# Mutations in a minibinder against a bacterial pyridoxamine 5'-phosphate oxidase N-terminal domain-containing protein

The binder covered a mixed surface of helices, strands and loops on its target, a bacterial pyridoxamine 5'-phosphate oxidase N-terminal domain-containing protein. All structures and outcomes here were computed predictions, untested by experiment.

Target sequence: MMDLDKAITWASTTHHGVLITLRKDGRPQSSDIAYTVIGGKFCISATATRAKTINLLRDNRAVLHITSSETWSYISFDGIAEITQTAQQPEDSVCKELAKVFTAIQKKQHPNWDEFNQAMINDKRLVIRFVPDRAVGQIN

Starting binder, 63 residues: MKIKGAELFSEEERATFERYMRYFGLYSYDGSNPEQRQALFNIIYMLDDPDEDALFARLYRAS

Predicted structure:
């Protein structure tokens, strides 16, 4: 078992991983996701209607797996998800969090925040905050 | 919107590219520009829809 803070620090240098959630029948379901680490949590922009979101609303246990083939490194995190409400109004707390996640991943300001906010509302977007409690893997 | 590599895509597909590229901050796309290519790659992971992911992957490969 790996030091959790060391694992989170390593993971914060990249933005792509595989989130594993549980279907109603218990079968694992994997999804490619983009994330950024904020306050020790892996924050993911997702929609309310996607399988990963529906699964986590039913059973908030998850695994987040991050691989760096370049360095022969990987970390698998066990944890639970916190799920926000969907974006409801321009610049509400969810839209603000979505903008923070977007900016961290794209490394740019959005050229038109009004269009961004409306898109988040239209897509029924929310933030999944994956809260890790255990890490296994290796960092090279 | 100028999207290099989208010349053989349908009108409907090009409209979809323009819509989601604007949502995620791409105003134009040229795959030879490393910043724009990385931004498109990130969009594929942020779209959260497998049909849109597959469509954007086709553009990514074509460019």
């Amino acid at each position: 078992m790996m030091d959790l803070d060391k694992a989170i620090t390593w993971a914060s240098t990249t933005h792509h991983g595989v989130l594993i959630t549980l279907r109603k029948d218990g079968r694992p379901q994997s999804s490619d996701i983009a994330y950024t680490v904020i306050g020790g949590k892996f924050c993911i922009s997702a929609t309310a209607t996607r399988a990963k979101t529906i699964n986590l609303l039913r059973d908030n246990r998850a695994v987040l797996h991050i691989t760096s083939s370049e360095t022969w490194s990987y970390i698998s995190f066990d944890g639970i998800a916190e799920i926000t409400q969907t974006a409801q109004q321009p610049e509400d707390s969810v839209c603000k969090e979505l903008a923070k996640v977007f900016t961290a991943i794209q490394k740019k300001q959005h050229p038109n925040w009004d269009e961004f906010n409306q898109a988040m509302i239209n897509d029924k977007r929310l933030v999944i905050r994956f809260v890790p409690d255990r890490a296994v893997g290796q960092i090279n | 919107m100028k999207i290099k590599g989208a010349e053989l895509f349908s009108e409907e597909e090009r409209a979809t590219f323009e819509r989601y590229m604007r949502y995620f901050g791409l105003y134009s796309y040229d795959g030879s520009n490393p910043e724009q290519r990385q931004a498109l790659f990130n969009i594929i992971y942020m779209l959260d829809d497998p049909d849109e992911d597959a469509l954007f992957a086709r553009l990514y490969r074509a460019s």

In the starting model, the binder's first helix and the following loop lay against target Phe102, His110, Pro111, Glu115 and Ala119. Its second helix ran past target Ile105 and Gln106 and reached the strands carrying His16 and Asp32 to Ala34. Just beyond that helix, binder Asp48 sat among target Ala46, Thr47, Arg50 and Lys52. Each design below was compared with its parent, the best design at that point.

1. The sequence containing Asp53 to Gln, in the binder's third helix, was predicted to bind the target far more tightly than the start. The aspartate had no stable partner, whereas the glutamine hydrogen-bonded to the backbone of target Asp32. Nearby, binder Asp49 replaced Pro50 against target Arg50. A longer, neutral side chain that can donate a hydrogen bond probably suited the neighbourhood of an acidic residue better than another carboxylate did. This design became the parent.

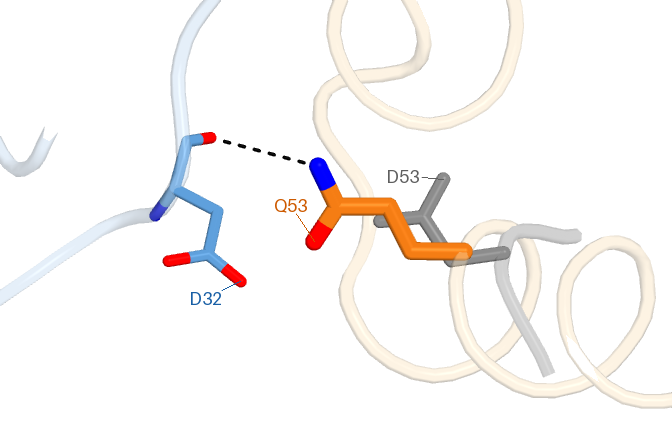
Binder Asp53 to Gln, with the old side chain in gray, the new one in orange and target Asp32 in blue. Only one of the repeated predictions is pictured each time, with dashes for its possible hydrogen bonds; the text counts only contacts that most of the models share.

2. The binder bearing Tyr45 to Phe, in the second helix, was modelled as engaging the target about as tightly as the parent. Either ring rested on target His16, Asp32, Ile33 and Ala34, and the main-chain hydrogen bond with Ala34 persisted. The hydroxyl therefore seemed to add little, and the parent was kept.

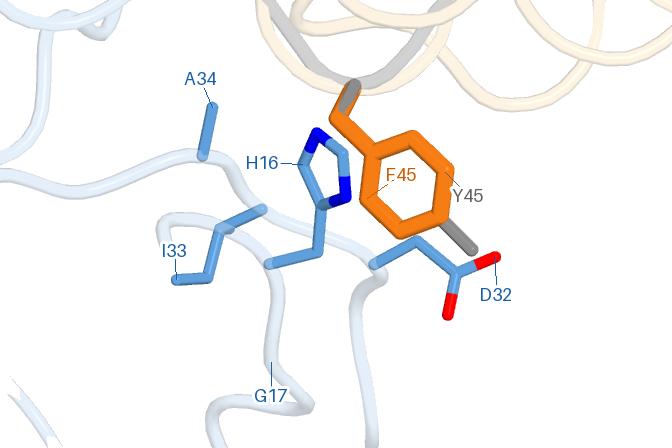
Binder Tyr45 to Phe, beside target His16, Gly17, Asp32, Ile33 and Ala34.

3. Predicted binding after Tyr23 to Ala, in the binder's first helix, was better than the parent's. Alanine gave up the ring's packing against target Ala119 and Asp123 but kept the hydrogen bond from its backbone to target His110. Binder Arg19 gained a salt bridge with target Asp123, and binder Phe24 settled against target Met120 and Arg125. The bulky ring may have obstructed its neighbours more than it helped. The mutation was carried forward alongside Gln53.

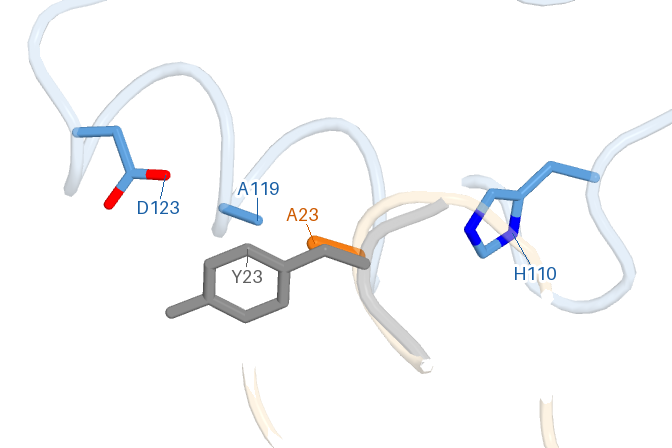
Binder Tyr23 to Ala, with target His110, Ala119 and Asp123.

4. Tyr45 to Phe was evaluated again on the new parent, and the result was predicted to be about as tight a binder. The ring packing and the backbone bond with target Ala34 were again intact, so trimming binder position 23 had apparently created no need for the hydroxyl. Tyrosine stayed.

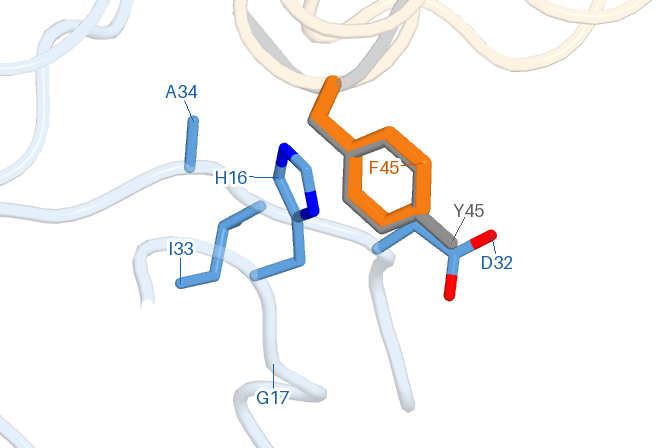
Binder Tyr45 to Phe, set against target His16, Gly17 and Asp32 to Ala34.

5. With Asn42 to Met, in the binder's second helix, computed binding was diminished. The asparagine had hydrogen-bonded to target His16, Gln106 and the backbone of Ile105, and methionine kept only the packing against Ile105. The backbone of binder Phe24 also lost its bond to target Gln106, and binder Phe41 left target His16, although binder Tyr27 gained packing against target Glu115. A hydrophobic chain apparently could not stand in for an amide that both donates and accepts hydrogen bonds.

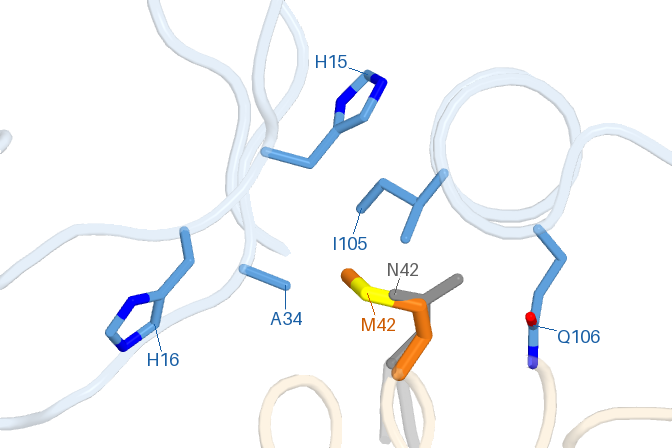
Binder Asn42 to Met, among target His15, His16, Ala34, Ile105 and Gln106.

6. The sequence containing Asn42 to Ile was predicted to bind far more loosely than the parent. Isoleucine leaned on target Gln106 but made none of the amide's hydrogen bonds. The backbones of binder Phe24 and Ala39 lost their bonds to Gln106, and Phe24 came away from target Arg125. Branching close to the main chain may have disturbed this polar site more than flexible methionine had. Asparagine was retained.

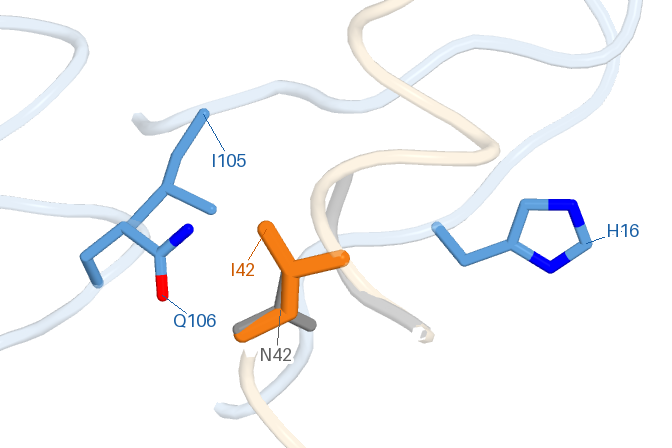
Binder Asn42 to Ile, with target His16, Ile105 and Gln106.

7. The binder bearing Ala23 to Ser was expected to engage the target about as tightly as the parent. Serine kept the backbone bond to target His110, and its hydroxyl found no new partner. The two small residues looked interchangeable here, and alanine stayed.

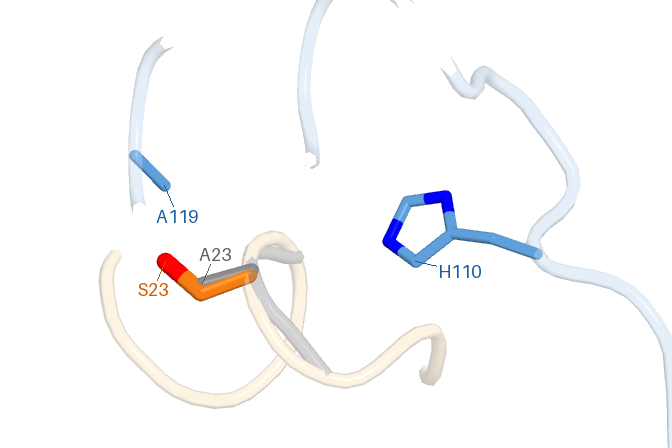
Binder Ala23 to Ser, near target His110 and Ala119.

8. Modelled binding after Arg22 to Gln, in the binder's first helix, was worse than the parent's. Arginine had lain against target Glu115 and formed a salt bridge with it, while glutamine retained only the backbone bond to target His110. Binder Phe24 also lost touch with target Arg125. Removing the positive charge opposite a glutamate was the likeliest cost, and the mutation was dropped.

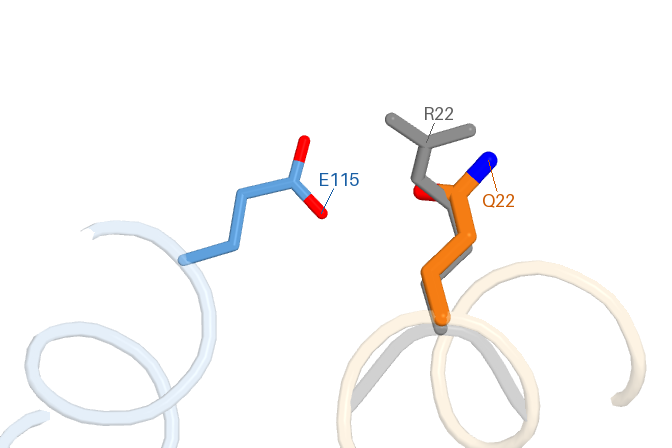
Binder Arg22 to Gln, with target Glu115.

9. Next came Tyr45 to Thr, which gave a far looser binder in the prediction. Threonine still touched target His16 but lost the packing along Asp32 to Ala34 and the main-chain bond with Ala34. Binder Phe41 and Asn42 lost their contacts with target His16, and binder Gln53 its bond to target Asp32. Either the missing ring or the displaced backbone could have been responsible, and this design alone could not separate them.

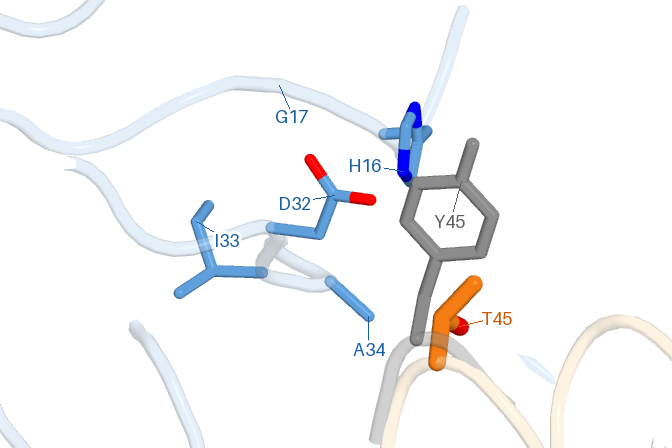
Binder Tyr45 to Thr, beside target His16, Gly17 and Asp32 to Ala34.

10. With Tyr27 to Asn, in the loop after the binder's first helix, predicted binding was weakened. Tyrosine had covered target His110 and Pro111 and hydrogen-bonded to Glu115, whereas asparagine only grazed Pro111. Binder Arg22 also stopped packing against Glu115, and a new bond from the backbone of binder Gly25 to target Lys108 did not compensate. Aromatic rings sit well on proline and histidine, and the short amide probably lacked both the area and the reach.

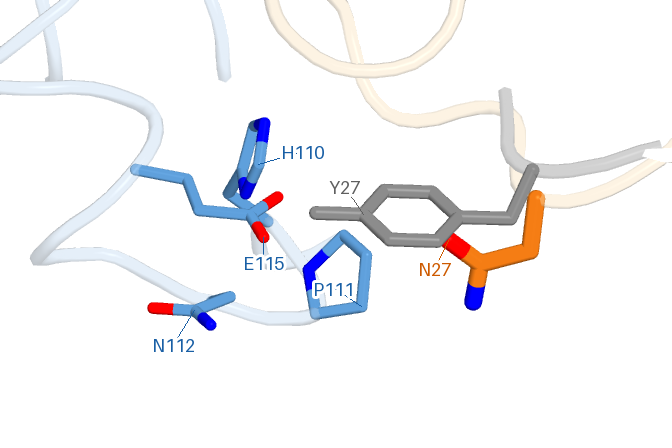
Binder Tyr27 to Asn, with target His110, Pro111, Asn112 and Glu115.

11. The sequence containing Gln53 to Asp, a return to the starting residue, was computed to bind more loosely than the parent. The hydrogen bond to the backbone of target Asp32 disappeared, as did the packing of binder Asp48 against target Thr47. The preference for glutamine thus held with alanine at binder position 23 as well, and Gln53 stayed.

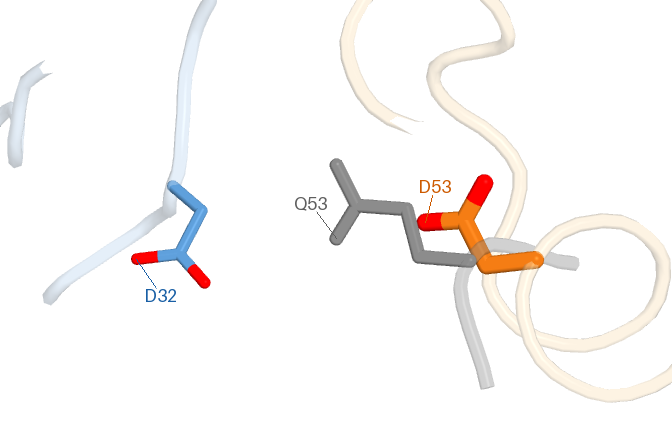
Binder Gln53 to Asp, near target Asp32.

12. The binder bearing Phe41 to Tyr, in the second helix, was predicted to hold the target about as tightly as the parent. Each ring lay against target His16, and the added hydroxyl made no new contact. The site seemed to tolerate a more polar ring without rewarding it, so the parent was unchanged.

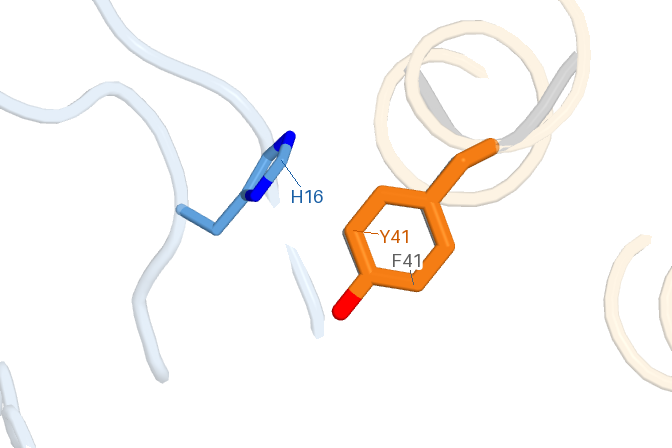
Binder Phe41 to Tyr, beside target His16.

13. Computed binding after Ala23 to Glu was on par with the parent's. Glutamate kept the backbone bond to target His110 and reached Ala119 and Met120, but brought its charge close to target Asp123. Binder Phe24 lost its packing with target Met120 and Arg125, as did binder Arg22 with target Glu115. Gains and losses may have cancelled. Since alanine, serine and glutamate fared alike, the earlier gain here probably came from removing the rigid ring. Alanine was kept.

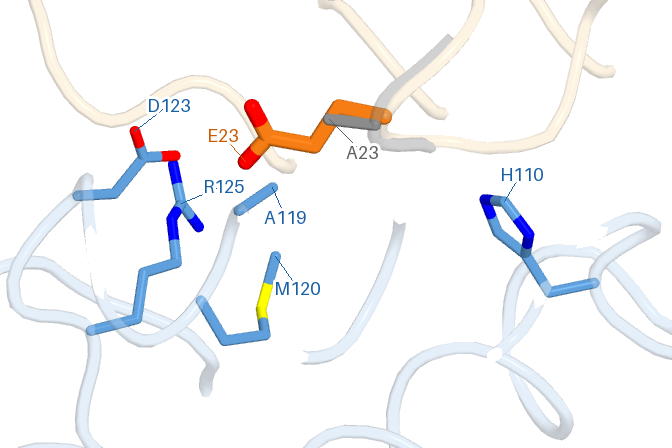
Binder Ala23 to Glu, among target His110, Ala119, Met120, Asp123 and Arg125.

14. When Asn42 to Leu was evaluated, the resulting binder was predicted to be looser than the parent. Leucine touched target Ile105 and Gln106, and binder Met46 picked up target Phe102, but the amide's hydrogen bonds were gone. So were the backbone bond from binder Phe24 to target Gln106 and the contact of binder Phe41 with target His16. Leucine resembles asparagine in shape, which pointed to polarity as the missing property.

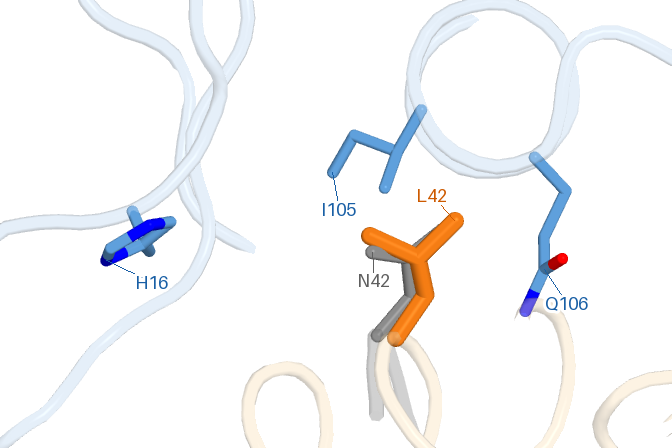
Binder Asn42 to Leu, with target His16, Ile105 and Gln106.

15. With Tyr45 to Gly, predicted binding was roughly preserved. All the ring packing vanished, along with the bond from binder Asn42 to target His16, yet the main-chain bond with target Ala34 survived. That bond was shared by tyrosine, phenylalanine and glycine and absent with threonine. Threonine's penalty therefore more plausibly came from its branched side chain upsetting the backbone pairing than from loss of the ring. The parent again stayed.

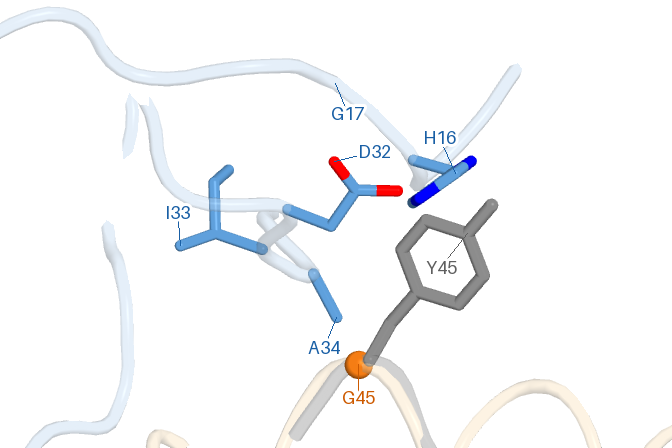
Binder Tyr45 to Gly, beside target His16, Gly17 and Asp32 to Ala34.

16. The sequence containing Ile43 to His, in the binder's second helix, was modelled as binding far more loosely than the parent. Isoleucine had only brushed target Gln106, whereas histidine hydrogen-bonded to it. However, binder Phe24 lost its backbone bond to Gln106 and its contact with target Met120. Binder Tyr27 replaced Arg22 in packing against target Glu115, and binder Met46 gained target Phe102. Histidine may have drawn Gln106 away from an existing partner, so that the new bond cost more than it supplied.

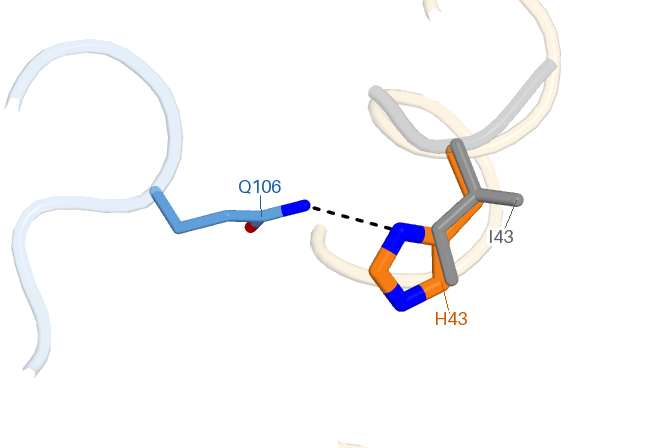
Binder Ile43 to His, with target Gln106.

The best design overall was design 3, which combined Asp53 to Gln with Tyr23 to Ala and was predicted to bind far better than the start, with a confidently modelled interface.

Final binder: MKIKGAELFSEEERATFERYMRAFGLYSYDGSNPEQRQALFNIIYMLDDPDEQALFARLYRAS

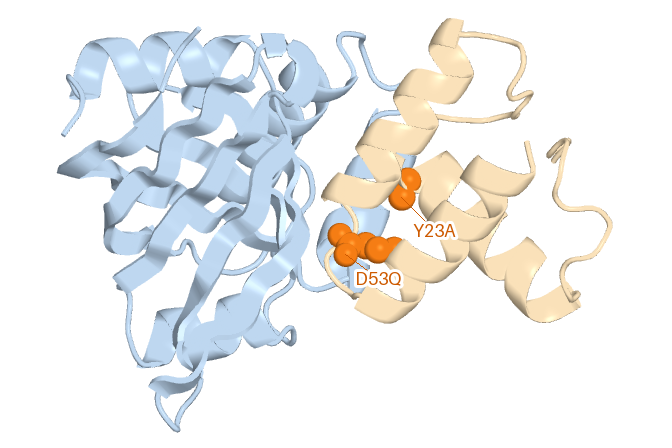
The whole final complex, with the target in pale blue, the binder in pale orange and the side chains of binder Ala23 and Gln53 as orange spheres.

Taken together, the predictions favored a binder that preserved the hydrogen bonds around target Gln106, made by binder Asn42 and the backbones of Phe24 and Ala39. They also favored Arg22 for its charge opposite target Glu115, Tyr27 for its ring over target His110 and Pro111, and neutral Gln53 reaching the backbone of target Asp32. At binder position 45, main-chain pairing with target Ala34 appeared to matter more than the ring. Position 41 accepted phenylalanine or tyrosine, and position 23 accepted alanine, serine or glutamate. The binder's hydrophobic Phe24 and Met46 lay against the target's helices, and its acidic Asp48, Asp49 and Glu52 paired with target Arg50, though none of these was varied. The predictions argued against hydrophobic replacements for binder Asn42, histidine at 43, threonine at 45, tyrosine at 23 and aspartate at 53, and against giving up the charge at 22 or the ring at 27.